# Substitutions in a nanobody against a TonB C-terminal domain-containing protein

Target, the TonB C-terminal domain-containing protein of *Avrilella dinanensis* (possibly one domain of it): MRMIFAFLLLILSTDVSAQQDSVYVQTEVIVPETVTDSVDVPIRTNARFDKGLRAFRNYIAENFNFHNVNIEELNLDPQQAYYTVYLLFDIDENGNPQNFKPVNSTKENSVYKEAVRVVKSSRWVPATQNGKPISQTFSVPVSVYVEDLLGK

Starting nanobody: EVQLVESGGGLVEAGGSLRLSCVASGLTFSRSAMAWFRQVPGQEREFVSHITKRRGSTYYADSVKGRFTISRDNAKNAMYLQMNELKPDDTAVYYCAADTASIFFLDSPESFDFWGQGTQVTVSS

Structure prediction before any mutation:
Amino acid sequence: MRMIFAFLLLILSTDVSAQQDSVYVQTEVIVPETVTDSVDVPIRTNARFDKGLRAFRNYIAENFNFHNVNIEELNLDPQQAYYTVYLLFDIDENGNPQNFKPVNSTKENSVYKEAVRVVKSSRWVPATQNGKPISQTFSVPVSVYVEDLLGK
Amino acid sequence: EVQLVESGGGLVEAGGSLRLSCVASGLTFSRSAMAWFRQVPGQEREFVSHITKRRGSTYYADSVKGRFTISRDNAKNAMYLQMNELKPDDTAVYYCAADTASIFFLDSPESFDFWGQGTQVTVSS
Repeated sequence: MRMIFAFLLLILSTDVSAQQDSVYVQTEVIVPETVTDSVDVPIRTNARFDKGLRAFRNYIAENFNFHNVNIEELNLDPQQAYYTVYLLFDIDENGNPQNFKPVNSTKENSVYKEAVRVVKSSRWVPATQNGKPISQTFSVPVSVYVEDLLGK
Repeated sequence: EVQLVESGGGLVEAGGSLRLSCVASGLTFSRSAMAWFRQVPGQEREFVSHITKRRGSTYYADSVKGRFTISRDNAKNAMYLQMNELKPDDTAVYYCAADTASIFFLDSPESFDFWGQGTQVTVSS
């Protein structure tokens, strides 16, 4: 229930290069609650798409096949500007996306399925803890402009 | 070559107003989503406001909601930010950004391929 509050601890890491400028790929990270002054504080790096978050967005955009989307199942509001699906998945110790689940009331429709298909084929640098690869869970809000869904 | 050129920055007293403009060239403006970001030296770029393609649905960071209004004029290839009730905390370099892709991550600077050079806004107390 309180796993979300751990995000801020990871962001406060002193490793400037590891945190990069991108924080909108939501990360659910299991962080042990340890003594803050201890010499045993784990050194942790986050999983990341090889060339970073911008490359990941471009990877999705380049591989997302709009012919796989059934527009009618989306029930788009006439004034709706974009449609968002939220993917929860793990990046395993080898950098492979696994265990996809919809979150934030995301329906398992053709947009969700296409986003999963594309993300599943991606390659990541795995997270590490004290230099060892670990599994890390992500939540990614993939948004598609309605204009592009409609073929404009 | 895509170019985004901001204008309208300057010095203003707290409680005052400014209107920023961003004129775009080298892209199909009506098919581009546009955003304003701001940056204080030594900090990350902060999302301010986003206006979507064509129909121009808008949304705002909580810190500016109710005070700032984003708009677009597709005939002029221009986007605007009307900033009212300015506070010293609004002092920053303001950047225009454009997204031409079909997929984006909400509020993320990584979704924007093209950036202006920035315009300074300074709010004195």

All structures and binding outcomes here were predicted by computer, and none was measured. Numbering is sequential along each chain and follows no antibody scheme.

The target site combined a helix bearing hydrophobic L53, F56 and I60 and basic R54 and R57, strands carrying Y82 and V140 through Y145, and the acidic pair E147 and D148. The starting binder's CDR3 spanned the helix and strands, while CDR2 reached Y82, Y145 and the acidic pair.

## S102H and S108T

For the S102H/S108T variant, predicted affinity declined from that of the starting design, which remained the lead. In CDR3, S102 had hydrogen-bonded to target D148 and, backbone to backbone, to Y145. Histidine lost those bonds and bonded to the backbone of target A61 instead. T108 lost serine's marginal contact with target L53. Neither substitution's effect was isolated.

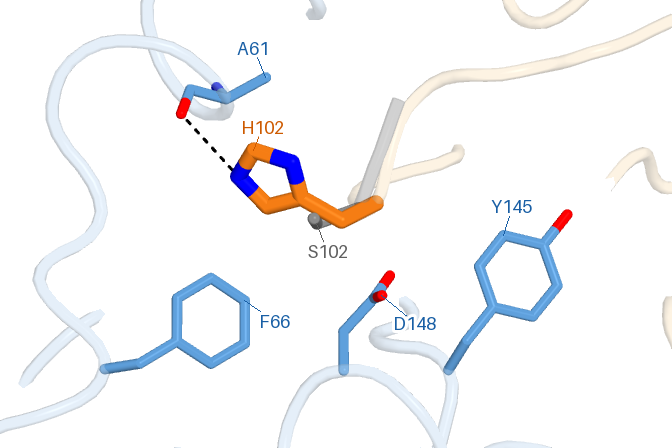
S102H beside target A61, F66, Y145 and D148, with the old side chain gray, the new one orange and target residues blue. Dashes in these pictures mark polar contacts in a single prediction; some don't hold up in repeat predictions, and the text doesn't count them.

## F104L and F105L

Once F104L and F105L were introduced into CDR3, the modelled interaction weakened sharply. F104 had rested against target Y82, S143 and Y145, and F105 had sat among L53, F56, I60, V140 and V142. The variant could not be placed reliably on the target. Leucine is hydrophobic but smaller and lacks a flat ring, so it may have filled one or both sites poorly.

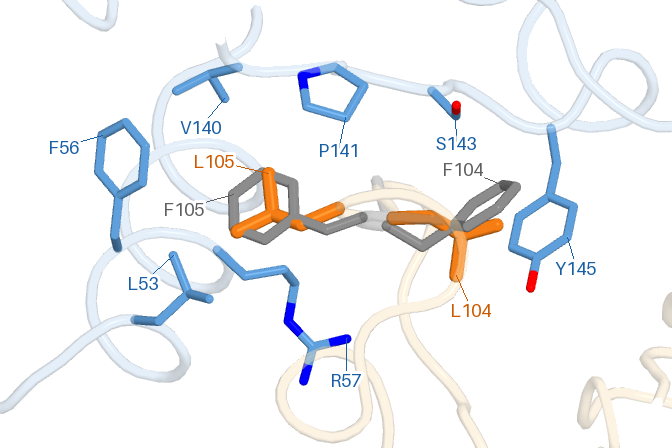
F104L and F105L with target L53, F56, R57, S143 and Y145.

## R54W and S111W

The sequence containing R54W and S111W was predicted to bind far more loosely. Binder R54, in CDR2, had lain against target E147, while S111, in CDR3, had made a backbone hydrogen bond with target R57. No dependable complex emerged. Losing a positive charge beside the acidic pair and crowding the interface with tryptophan were both plausible causes.

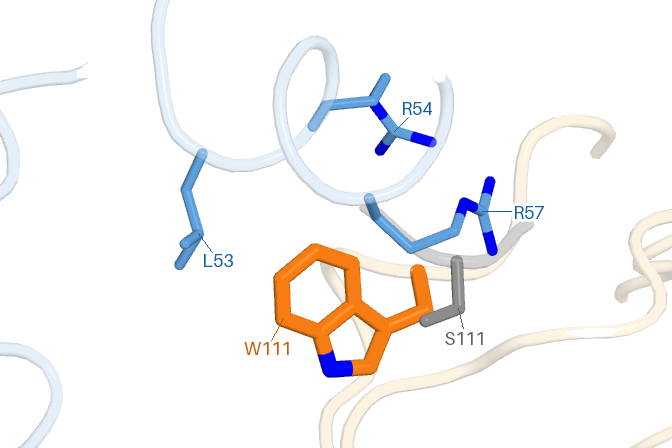
S111W with target L53, R54 and R57.

## H50L and S111D

The H50L/S111D variant, built from the current lead, was a much weaker binder in the prediction. H50, in CDR2, had contacted target Y145, and leucine removed its polar ring. Aspartate at binder position 111 might seem suited to nearby target R57, but the binding geometry was too uncertain to show what either new residue did.

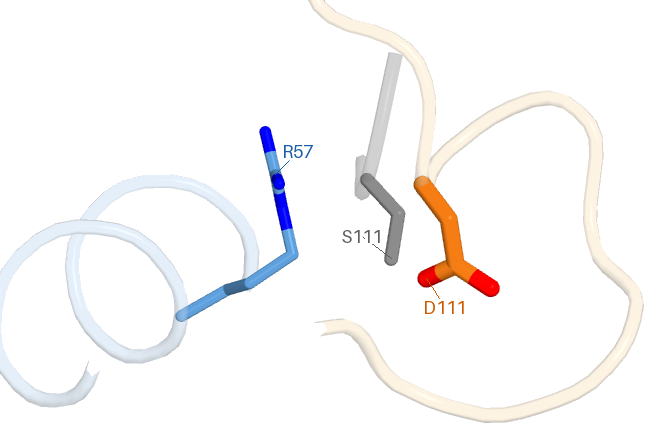
S111D with target R57.

## E110G and F112Y

Introducing E110G and F112Y into CDR3 brought a decline in predicted binding. E110 had leaned on target L53 and R54, which glycine only grazed. Binder residue 112 skimmed target R54 with either ring. Elsewhere, binder I103 gained contact with target R57, but binder D99 lost its hydrogen bond to target Y145. Reduced coverage of the helix or a more flexible loop may have contributed.

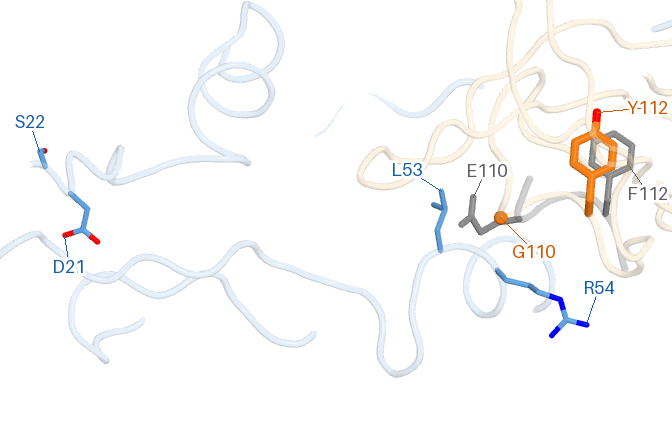
E110G and F112Y with target D21, S22, L53 and R54.

## R31K and F105D

The R31K/F105D variant's modelled grip was far looser than the current lead's, and its placement was unreliable. R31K preserved the charge of a CDR1 residue that had only brushed target E147. F105D put a carboxylate where a ring had occupied the target's hydrophobic patch. Burying a charge is costly, making F105D the likelier cause, although it was not tested alone.

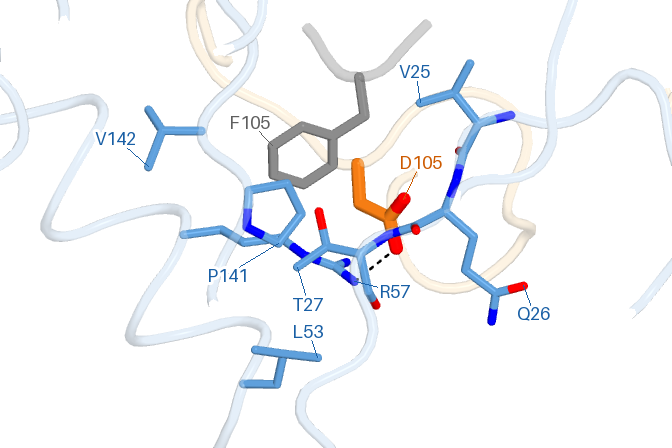
F105D with target V25, L53, R57, P141 and V142.

## S108A

For the S108A variant, predicted affinity held about steady, and the substitution was not kept. This CDR3 position exchanged a glancing contact with target L53 for an equally faint one with S22, suggesting that the serine hydroxyl contributed little.

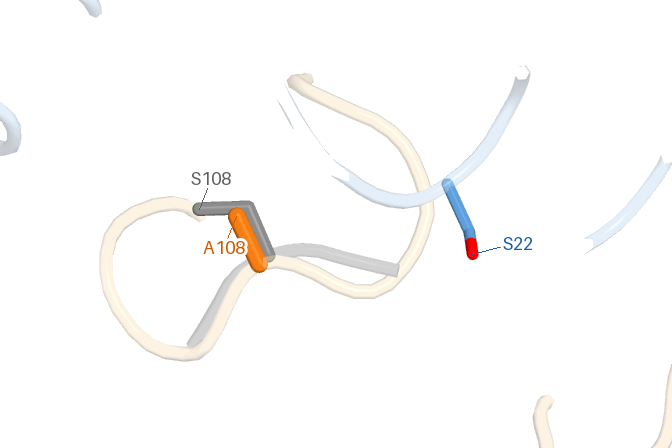
S108A near target S22, with the old binder laid onto the new pose.

## H50E and S111D

Once H50E and S111D were introduced, the computed interaction weakened greatly. Acidic residues replaced the histidine beside target Y145 and the serine beside target R57, and no trustworthy arrangement resulted. Both variants containing S111D fared badly, but both also removed binder H50, so either position could have been responsible.

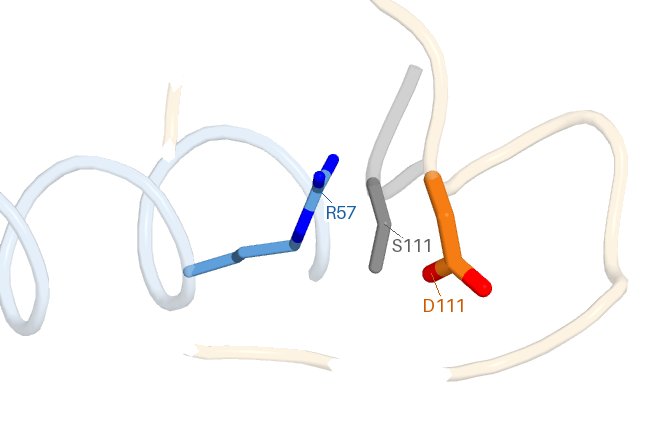
S111D beside target R57.

## K53R and Y59S

The sequence containing K53R and Y59S was predicted to bind more tightly and became the current lead. In CDR2, K53 had formed a salt bridge with target D148. Arginine bridged both E147 and D148 while staying against Y145. S59 gave up tyrosine's contact with target Y82, and target Y145 lost its contact with binder A33 and its hydrogen bond to binder D99. Arginine's broader charged group may have outweighed these losses, though the substitutions were not separated.

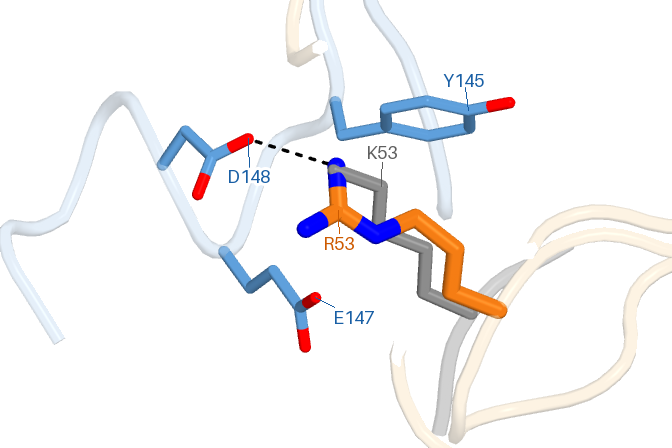
K53R with target Y145, E147 and D148.

## R54K

The R54K variant, built from this new lead, was the stronger binder in the prediction and was carried forward. Binder R54 had formed a salt bridge with target E147 and touched K152. Lysine bridged to D148 instead and added hydrogen bonds involving backbone atoms with E147 and K152.

Nearby, binder R53 traded its salt bridge with target E147 for a backbone hydrogen bond, binder T52 gained a hydrogen bond to the same glutamate, and binder A33 regained contact with target Y145. Since the charge was unchanged, the gain probably came from a better fit of CDR2 around the acidic pair.

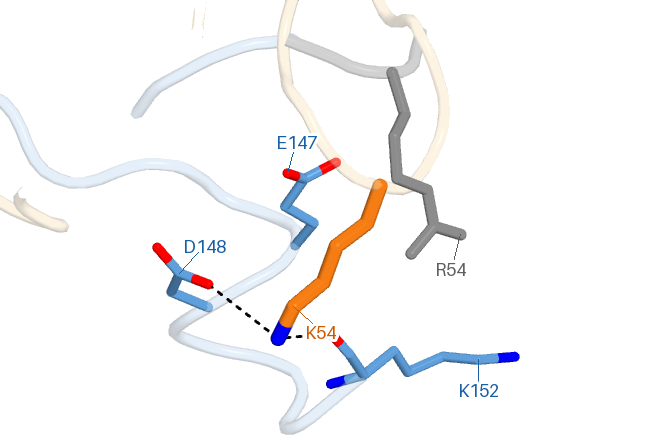
R54K with target E147, D148 and K152.

## S102K and L106G

Introducing S102K and L106G into CDR3 improved predicted binding, and both joined the current lead. K102 stayed against target F66 and D148 but lost serine's hydrogen bonds to Y145 and D148. Its charge may have suited the acidic surroundings, although no salt bridge appeared.

L106 had contacted target Y82 and P141, with a backbone bond to the latter, whereas glycine made a backbone hydrogen bond to S143. Binder F104 gained contact with target V144, while binder I103 lost its backbone bond to target R57. Glycine may have let the loop settle against the strand, but neither substitution could be credited alone.

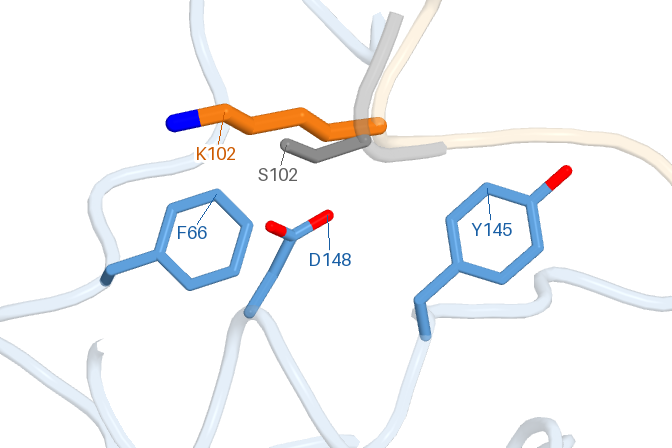
S102K with target F66, Y145 and D148.

## G106R and D107S

The G106R/D107S variant's predicted grip was much looser than the current lead's. The local changes in CDR3 looked attractive: R106 formed a salt bridge with target D21 and a hydrogen bond to Y82, and D107S removed a negative charge near D21. However, the backbone bond to target S143 disappeared, binder K54 lost its bridge to target D148, and binder F104 no longer reached target V144. The bulky arginine may have gained its contacts by disturbing more valuable ones.

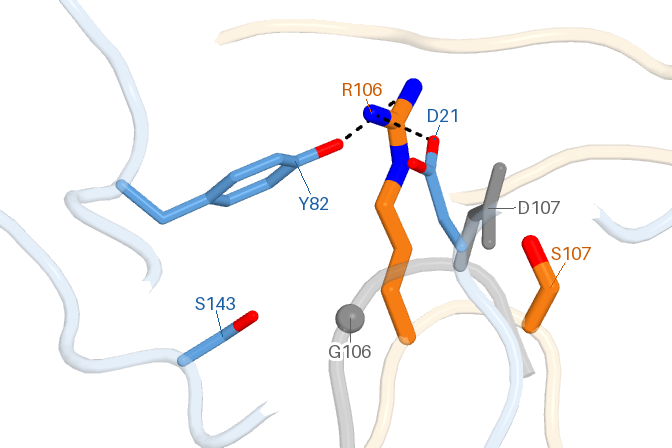
G106R and D107S with target D21, Y82 and S143.

## F105L

For the F105L variant, computed affinity declined steeply. Leucine retained contact with target V23, L53 and R57 and picked up V142, but lost F56, I60, V140 and P141. Neighboring binder F104 also lost target V144. This single substitution suggested that the full ring was needed to span helix and strand, and that hydrophobicity alone was insufficient.

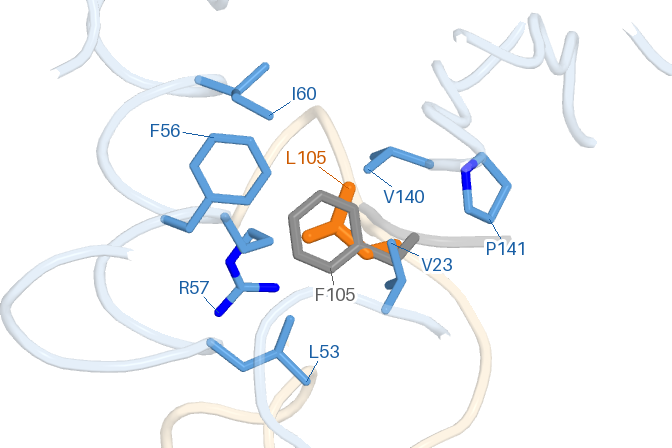
F105L with target V23, L53, F56, R57, I60, V140 and P141.

## F105L and D107N

Once F105L and D107N were introduced, the predicted interaction weakened, leaving the current lead in place. L105 again missed target F56, I60, V140 and P141, and binder F104 again lost target V144. N107 removed the like-charge pairing with target D21 and hydrogen-bonded to Y82. The decline was smaller than with F105L alone, so asparagine may have partly compensated.

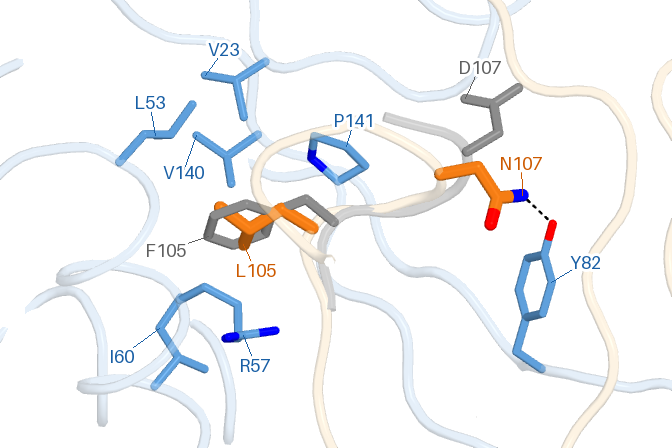
F105L and D107N with target V23, L53, R57, I60 and Y82.

## E110D

The sequence containing E110D was predicted to bind about as tightly as the current lead and was not adopted. The shorter CDR3 side chain kept both its charge and its contact with target L53, which apparently sufficed.

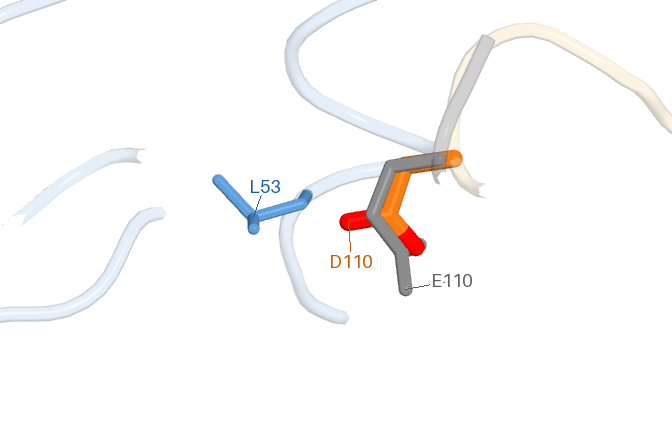
E110D with target L53.

## The design with K53R, R54K, Y59S, S102K and L106G

The best design carried these substitutions and was predicted to bind far better than the starting nanobody, with a confidently modelled interface.

Final sequence: EVQLVESGGGLVEAGGSLRLSCVASGLTFSRSAMAWFRQVPGQEREFVSHITRKRGSTSYADSVKGRFTISRDNAKNAMYLQMNELKPDDTAVYYCAADTAKIFFGDSPESFDFWGQGTQVTVSS

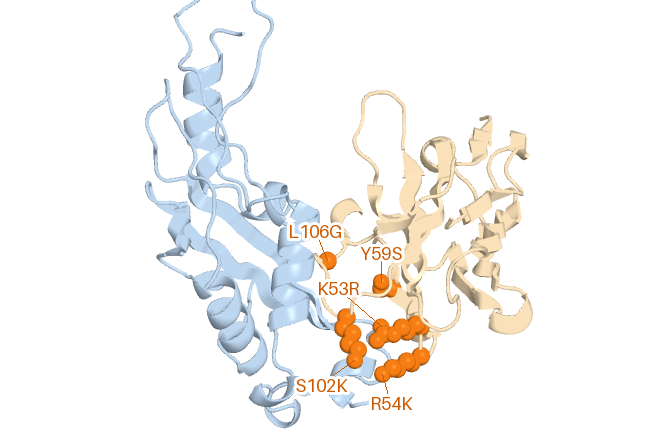
The final complex, with the target pale blue, the binder pale orange and side chains that differ from the start as orange spheres.

## What the predictions favored

The predictions favored a hydrophobic CDR3 core: I103 against target I60, F64 and F66, F104 against target Y82 and Y145, and F105 between helix and strand. The evidence was clearest for the ring of F105, where even leucine was very costly. Flanking this core, lysine at 102 and glycine at 106 were favored as a pair.

In CDR2, positive residues suited target E147 and D148, with arginine at 53 (introduced alongside S59) and lysine at 54 the best combination tried. The best design also kept H50 against target Y145, S111 beside target R57, and acidic D99 and D113 paired with the helix's arginines. Binder position 108 tolerated alanine, and 110 tolerated aspartate.

Beyond shrinking F105, the predictions disfavored variants containing aspartate at 105, tryptophans at 54 and 111, replacements of H50 together with S111D, histidine at 102, glycine at 110 or arginine at 106. Each came in a pair of substitutions, so these cautions apply most firmly to the combinations tested.